Researcher: The target is glutathione peroxidase: MVAFYDLSAKKPNGEQVAFEDLKGKVVLVVNTGVQCIFTPQLADLQQLHEKYHEKGLVILGFPSGQFPKEAAADDAAIGAFCQKNYGVTFDVLAKSDVNGQNTNEVFRFLKKEKPGLFGLQNIKWNFTKFLVNKDGKVVERFAPNVKPSKISGQIEKLLAS

The starting antibody Fv, numbered sequentially along each chain, is: VH: QVQLVQSGAEVKKPGSSVKVSCKASGYTFADNIINWVRQAPGQGLEWMGRVLPEFDIKDYAEKFKKRVTITADKSTSTAYMELSSLRSEDTAVYYCARARGMYNTIDYWGQGTLVTVSS VL: EIVLTQSPDFQSVTPKEKVTITCSANSAVLFMYWYQQKPDQSPKLWVHGDSSLASGVPSRFSGSGSGTDFTLTINSLEAEDAATYYCHHINNYSTTFGGGTKVEIK

Here is the predicted structure of the unmutated complex.
Amino acid sequence: MVAFYDLSAKKPNGEQVAFEDLKGKVVLVVNTGVQCIFTPQLADLQQLHEKYHEKGLVILGFPSGQFPKEAAADDAAIGAFCQKNYGVTFDVLAKSDVNGQNTNEVFRFLKKEKPGLFGLQNIKWNFTKFLVNKDGKVVERFAPNVKPSKISGQIEKLLAS
Amino acid sequence: QVQLVQSGAEVKKPGSSVKVSCKASGYTFADNIINWVRQAPGQGLEWMGRVLPEFDIKDYAEKFKKRVTITADKSTSTAYMELSSLRSEDTAVYYCARARGMYNTIDYWGQGTLVTVSS
Amino acid sequence: EIVLTQSPDFQSVTPKEKVTITCSANSAVLFMYWYQQKPDQSPKLWVHGDSSLASGVPSRFSGSGSGTDFTLTINSLEAEDAATYYCHHINNYSTTFGGGTKVEIK
Repeated sequence: MVAFYDLSAKKPNGEQVAFEDLKGKVVLVVNTGVQCIFTPQLADLQQLHEKYHEKGLVILGFPSGQFPKEAAADDAAIGAFCQKNYGVTFDVLAKSDVNGQNTNEVFRFLKKEKPGLFGLQNIKWNFTKFLVNKDGKVVERFAPNVKPSKISGQIEKLLAS
Repeated sequence: QVQLVQSGAEVKKPGSSVKVSCKASGYTFADNIINWVRQAPGQGLEWMGRVLPEFDIKDYAEKFKKRVTITADKSTSTAYMELSSLRSEDTAVYYCARARGMYNTIDYWGQGTLVTVSS
Repeated sequence: EIVLTQSPDFQSVTPKEKVTITCSANSAVLFMYWYQQKPDQSPKLWVHGDSSLASGVPSRFSGSGSGTDFTLTINSLEAEDAATYYCHHINNYSTTFGGGTKVEIK
């Protein structure tokens, strides 16, 4: 019923990213974190952004205060951390929930389209990734240990189609 | 109740290696990071490295990178730290310490293992 | 690599007086954690990165600070607070402890 392009997400400054504007783009959606063992993947994501953005790749970082909630930083601190420490220039969105009753509409859609292991939808780990083709179809969900550089071949294939 | 039980004290000669074990119970071992931290007599805490057992992802402090190997055995819920080419300044209490999930916040410590390096 | 510098290395303080311990990072960190260690014991988590107290920690303790400068305060020192206190950061690969601050009862 809900299509990928009907969705939106909020930037830290309150602006909406309307997914209607992503038509024809390949989109990599990542649940991001700033205090976990996988946080160095922000540099790898930035390298994908630099290589493929002008060719039609959009990377969206979705930080959450759910991992862990007692160490959550505010949106400004998250953005500054990503830029200063990893040179991030792709969009890092406002904090939102990726699990539970208040899951943001984007992750609600993605998790339903590509459930995890044993059909479980919940996001267990930061840096879980979803790849969306130019038609808004979710083509794959990646575990956090899959480095962004390992996804580049699939990104190129989707960009060429 | 979370418990981390370490192997007993060891006396080693310079140039040898030591392997300290850390048996975990009371939580899901695979999903939580184990850190190794040492403390020389009268000195502060020094982080050595860590492992996330689920993915076998390891990070080492630069100082120890060439001499330390950290492993985890999910089937026995046991982490190991091996330090090679021992020197007298490696005399210390070695702790394993759990961090919750994939985060680095250490919340439980083992009892410590004294390693004495002397000729 | 982030280097944490604690000050002072050592304090001898009259009971009921205030103790202030500082931890300075050579570059900004998001969260600072504090650990208490008594002689012949393992360290214990004392103050979380959001400045909340770990379970069982008396309310006379508080953590504060942001960026590069962080403080642990004991509002009114009790005998049981004599210990060494360590700051600890948990950013990315740069996981280190401060050098410690030993607090004694005068």

Modeller: All structures and binding changes here are computational predictions, not measurements.

Researcher: Is VH p.Phe55Trp/VL p.Asp50Tyr an improvement over the starting reference? VH Phe55 lies against target Phe38, Trp125, Pro144 and Asn145; VL Asp50 has no lasting contact.

Modeller: No, it's a large predicted step backward. Tryptophan keeps the same partners and tyrosine finds none. VH Leu52 loses target Phe38, so the larger ring may crowd this hydrophobic patch.

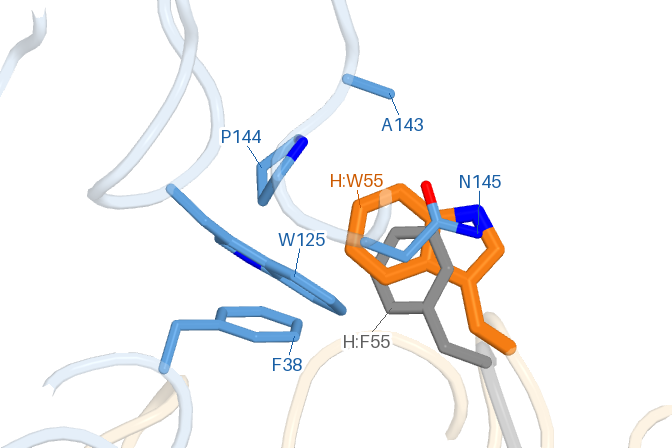
VH p.Phe55Trp beside target Phe38, Trp125 and Pro144, with the old side chain gray, the new orange and target residues blue. Dashes in these pictures mark polar contacts in a single prediction; the text goes by what most predictions agree on, which may be fewer bonds.

Researcher: How does VH p.Met102Phe/VL p.Leu30His look? VH Met102, in CDR-H3, touches target Cys36, Phe38, Trp125 and Asn126 and hydrogen-bonds backbone to backbone with Ile37. VL Leu30 touches target Val34, Ala77 and Phe81.

Modeller: Poor; predicted binding deteriorates sharply, and no reliable pose emerges. A rigid ring may not fit where methionine bends, or polar histidine may suit leucine's hydrophobic surroundings badly.

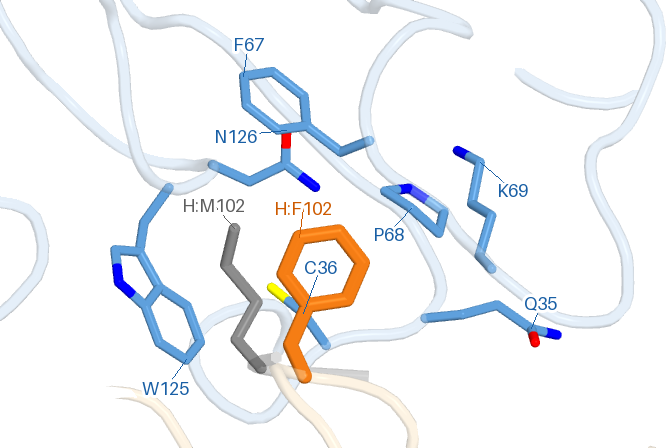
VH p.Met102Phe near target Cys36, Phe67 and Trp125.

Researcher: Would one anticipate weaker binding from VH p.Met102Leu/VL p.Asn92Phe? Besides changing that methionine, it replaces a hydrogen-bond partner of target Tyr86.

Modeller: Yes, much weaker binding is anticipated. Leucine keeps the backbone bond but loses target Asn126. Phenylalanine meets target Thr39, Pro40, Phe81 and Tyr86 without the hydrogen bond. Added hydrophobic contact apparently cannot repay those losses.

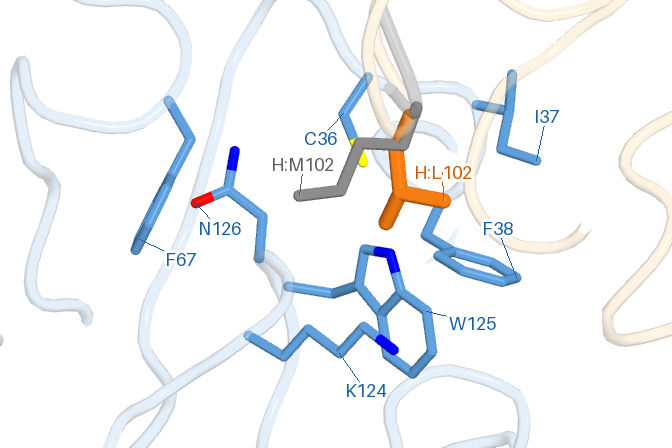
VH p.Met102Leu among target Cys36, Ile37, Phe38 and Trp125.

Researcher: What's the verdict on VH p.Asp31Phe/VL p.Asn92Arg? VH Asp31 forms a salt bridge with target Lys124, and VL Asn92 bonds to target Tyr86.

Modeller: Unfavourable, with far weaker predicted binding and no dependable pose. Phenylalanine cannot pair with lysine's charge, and arginine may be too long to replace asparagine. Either could be responsible.

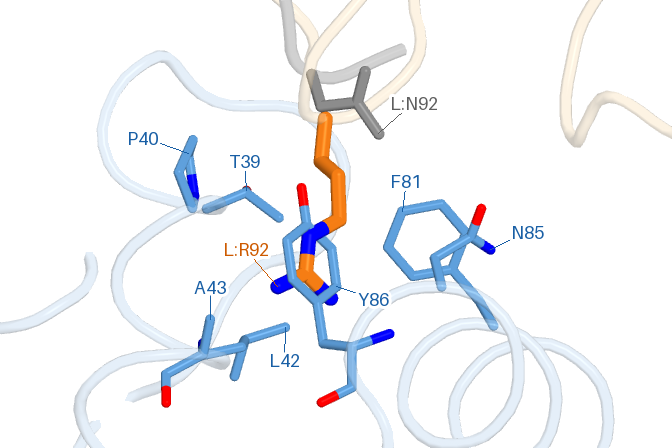
VL p.Asn92Arg, laid onto the reference pose, near target Pro40, Phe81 and Tyr86.

Researcher: Does VH p.Met102Asp/p.Tyr103Ser compromise binding? Next to the methionine, VH Tyr103 rests on target Cys36, Phe67 and Pro68.

Modeller: Yes, predicted binding falls. Aspartate touches only target Phe67, while serine hydrogen-bonds to target Gln35 and Glu70. Small polar side chains probably leave this hydrophobic surface poorly covered.

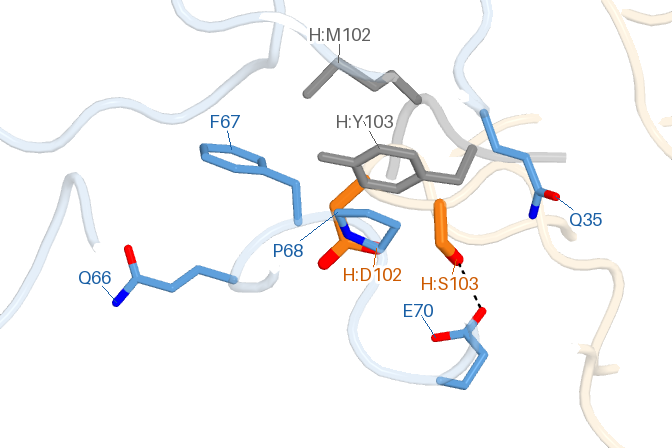
VH p.Met102Asp/p.Tyr103Ser near target Gln35, Phe67 and Glu70, with the old binder laid onto the new pose.

Researcher: If the reference acquires VL p.Asn91Leu/p.Thr95Ser, which way does binding move? Neither CDR-L3 residue holds a steady contact.

Modeller: Upward, by prediction, and this variant becomes the reference. Leucine reaches Phe81 on a target helix, while serine stays unengaged. Covering that aromatic ring is the likely benefit, though the edits aren't separated.

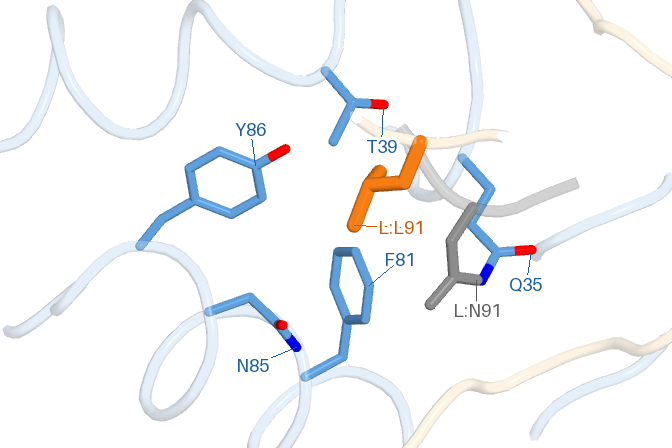
VL p.Asn91Leu near target Phe81, Asn85 and Tyr86.

Researcher: Is VH p.Phe55Tyr/VL p.Leu91Asn an improvement? It alters the ring beside target Phe38 and Trp125 and reverts the leucine touching target Phe81.

Modeller: No, it's predicted to be far worse, without a trustworthy pose. The reversion presumably surrenders the Phe81 contact, and tyrosine's hydroxyl may be unwelcome where tryptophan also fared badly.

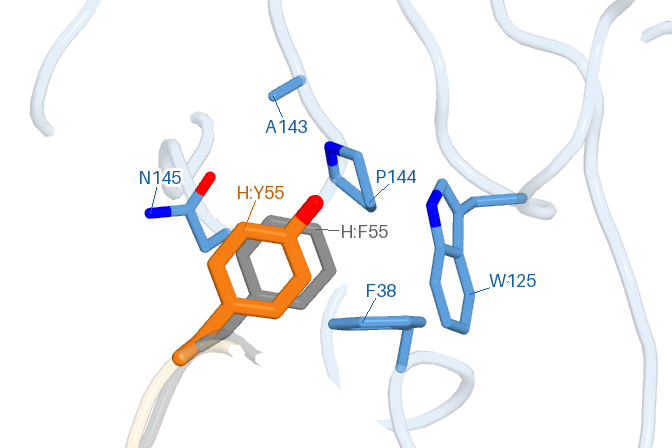
VH p.Phe55Tyr, laid onto the reference pose, near target Phe38, Trp125 and Pro144.

Researcher: How does VH p.Met102Arg/VL p.Phe31Tyr look? The methionine now also touches target Phe67, and VL Phe31 contacts target Gln35, Lys69 and Ala72.

Modeller: Poor; predicted binding drops steeply and the pose is uncertain. Burying arginine's charge among aromatic rings is plausibly costly, although tyrosine's hydroxyl may contribute.

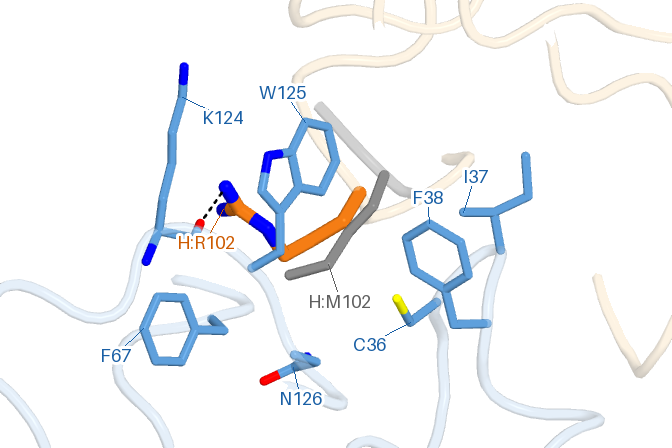
VH p.Met102Arg among target Phe38, Phe67 and Trp125.

Researcher: Would one anticipate weaker binding from VL p.Tyr33Trp/p.Tyr93Thr? VL Tyr33 hydrogen-bonds to target Lys69, and VL Tyr93 only grazes target Pro40.

Modeller: No; one would anticipate better binding, so this becomes the reference. Tryptophan lies against target Gln35, and threonine makes no lasting contact. VH Asn104 gains a backbone bond with target Gln35, and VL Asp50 meets target Glu70. The benefit may come from neighbouring loops resettling.

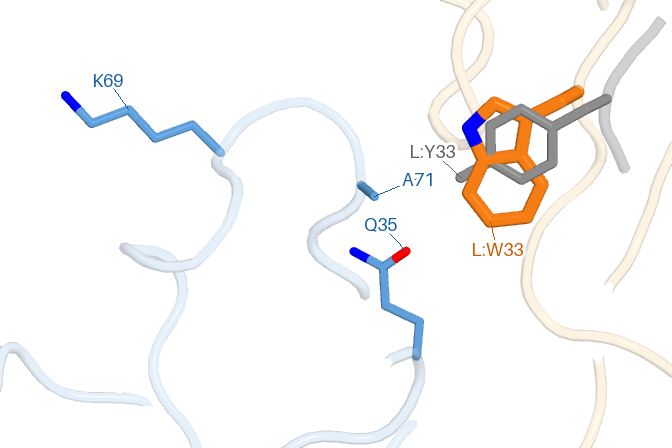
VL p.Tyr33Trp near target Gln35 and Lys69.

Researcher: What's the verdict on VL p.Trp33Asp/p.Ser51Asn? The tryptophan touches target Gln35; VL Ser51 has no regular partner.

Modeller: Favourable: predicted binding improves, and both edits join the reference. Neither new residue steadily touches the target. VH Asn104 loses its Gln35 bond, but VH Tyr103 and VH Thr105 engage target Lys69, and VH Met102 regains target Phe67, lost in the previous variant. The effect looks indirect, perhaps giving CDR-H3 room.

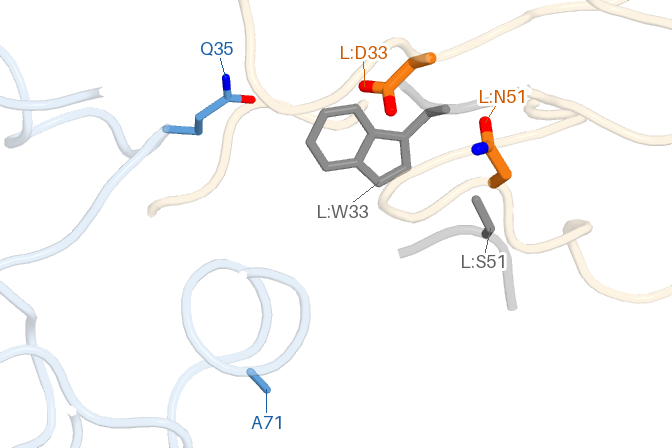
VL p.Trp33Asp/p.Ser51Asn with target Gln35 and Ala71.

Researcher: Does VH p.Leu52Ser/VL p.Leu30Tyr compromise binding? VH Leu52 covers target Ile37, Phe38 and Trp125; VL Leu30 sits against target Val34, Ala77 and Phe81.

Modeller: Yes, severely in the prediction. Serine merely brushes Ile37, tyrosine shifts to target Ala80 and Phe81, and VH Met102 loses target Cys36, Phe67 and Asn126. Serine seems too small for its patch, and tyrosine may be too bulky.

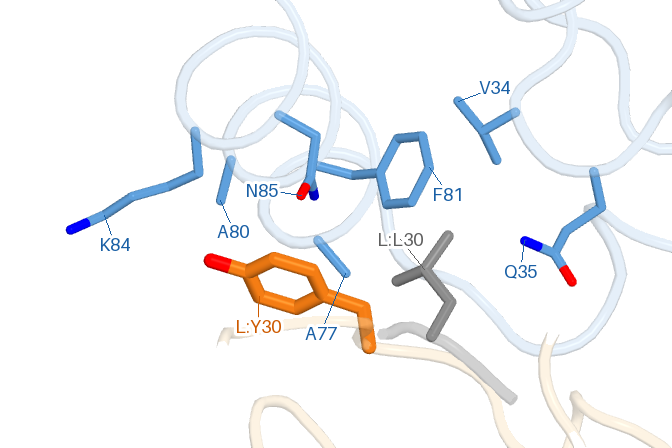
VL p.Leu30Tyr near target Val34, Ala77, Ala80 and Phe81.

Researcher: With VH p.Asp31Leu/VL p.Phe31Glu, which way does binding move? The aspartate pairs with target Lys124 and touches Trp125; the phenylalanine contacts target Gln35, Lys69 and Ala72.

Modeller: Far downward, most likely. Leucine keeps Trp125 but forfeits the salt bridge. Glutamate bonds to Gln35 and forms its own bridge with Lys69, yet loses Ala72. An exposed charge pair probably cannot replace both the original bridge and the ring.

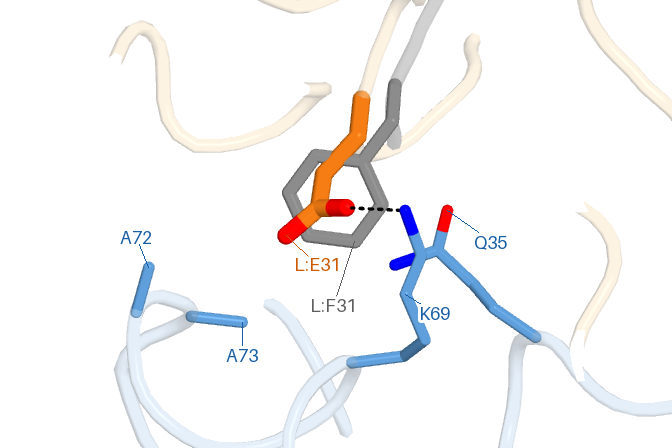
VL p.Phe31Glu near target Gln35, Lys69 and Ala72.

Researcher: Is VH p.Ile57Phe/p.Asn104Tyr an improvement? VH Ile57 touches target Ile37, Phe38 and Asn145, while VH Asn104 skims target Gln35, Cys36 and Ile37.

Modeller: No, it's predicted to be on par, so the reference stays. Tyrosine settles against those residues and hydrogen-bonds to the Cys36 and Ile37 backbone. However, phenylalanine loses Asn145, VL Leu91 loses target Asn85, and VL Asn92 loses its backbone bond to target Tyr86. Gains and losses may cancel.

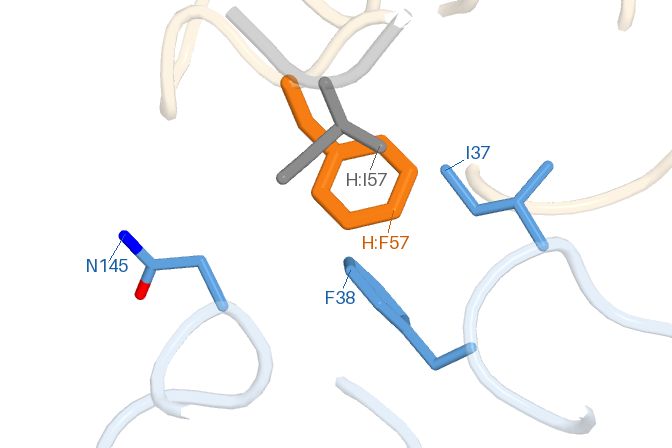
VH p.Ile57Phe near target Ile37, Phe38 and Asn145.

Researcher: How does VH p.Arg50Gly/p.Met102Leu look? VH Arg50 leans on target Ile37, and the methionine spans target Cys36, Phe38, Phe67, Trp125 and Asn126.

Modeller: Poor; predicted binding deteriorates greatly. Glycine abandons Ile37, leucine keeps the backbone bond but misses Phe67, and VH Leu52 loses target Phe38. Glycine may leave a gap, and branched leucine may lack methionine's reach.

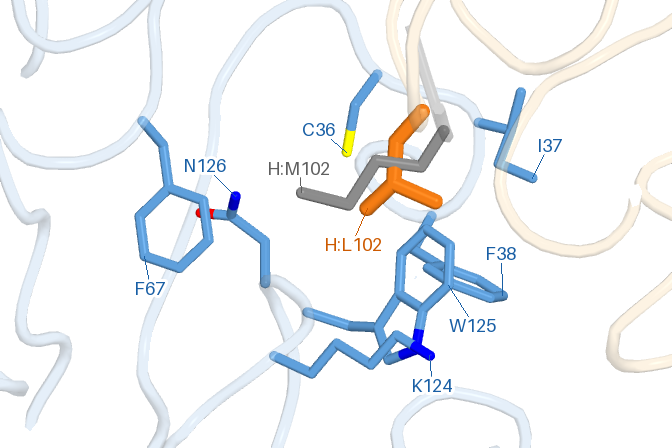
VH p.Met102Leu near target Ile37, Phe38, Phe67 and Asn126.

Researcher: Which design is best overall?

Modeller: The one carrying VL p.Tyr33Asp/p.Ser51Asn/p.Asn91Leu/p.Tyr93Thr/p.Thr95Ser, with VH unchanged. Its modelled interface is confident, and it is predicted to bind far better than the start: VH: QVQLVQSGAEVKKPGSSVKVSCKASGYTFADNIINWVRQAPGQGLEWMGRVLPEFDIKDYAEKFKKRVTITADKSTSTAYMELSSLRSEDTAVYYCARARGMYNTIDYWGQGTLVTVSS VL: EIVLTQSPDFQSVTPKEKVTITCSANSAVLFMDWYQQKPDQSPKLWVHGDNSLASGVPSRFSGSGSGTDFTLTINSLEAEDAATYYCHHILNTSSTFGGGTKVEIK

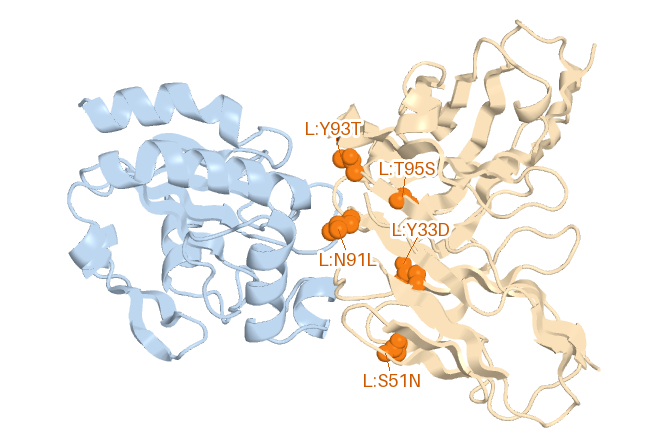
The final complex, with the target pale blue, the binder pale orange and side chains differing from the start as orange spheres.

Researcher: What does this target want from a binder?

Modeller: The predictions favour hydrophobic cover over target Cys36, Ile37, Phe38 and Trp125, supplied by VH Leu52, Phe55, Ile57 and flexible Met102, with VH Tyr103 alongside. They favour leucines at VL 30 and 91 against target Phe81, and phenylalanine at VL 31. Polar partners matter too: VH Asp31 for target Lys124, VL Asn92 for target Tyr86, and VH Thr105 for target Lys69.

They disfavour replacing VH Met102, enlarging VH Phe55, or trading established hydrophobic contacts for small or charged side chains. Edits always came in pairs, so these individual preferences remain inferences. The predicted gains all came from editing VL positions with little hold on the target, leaving the core side chains in place.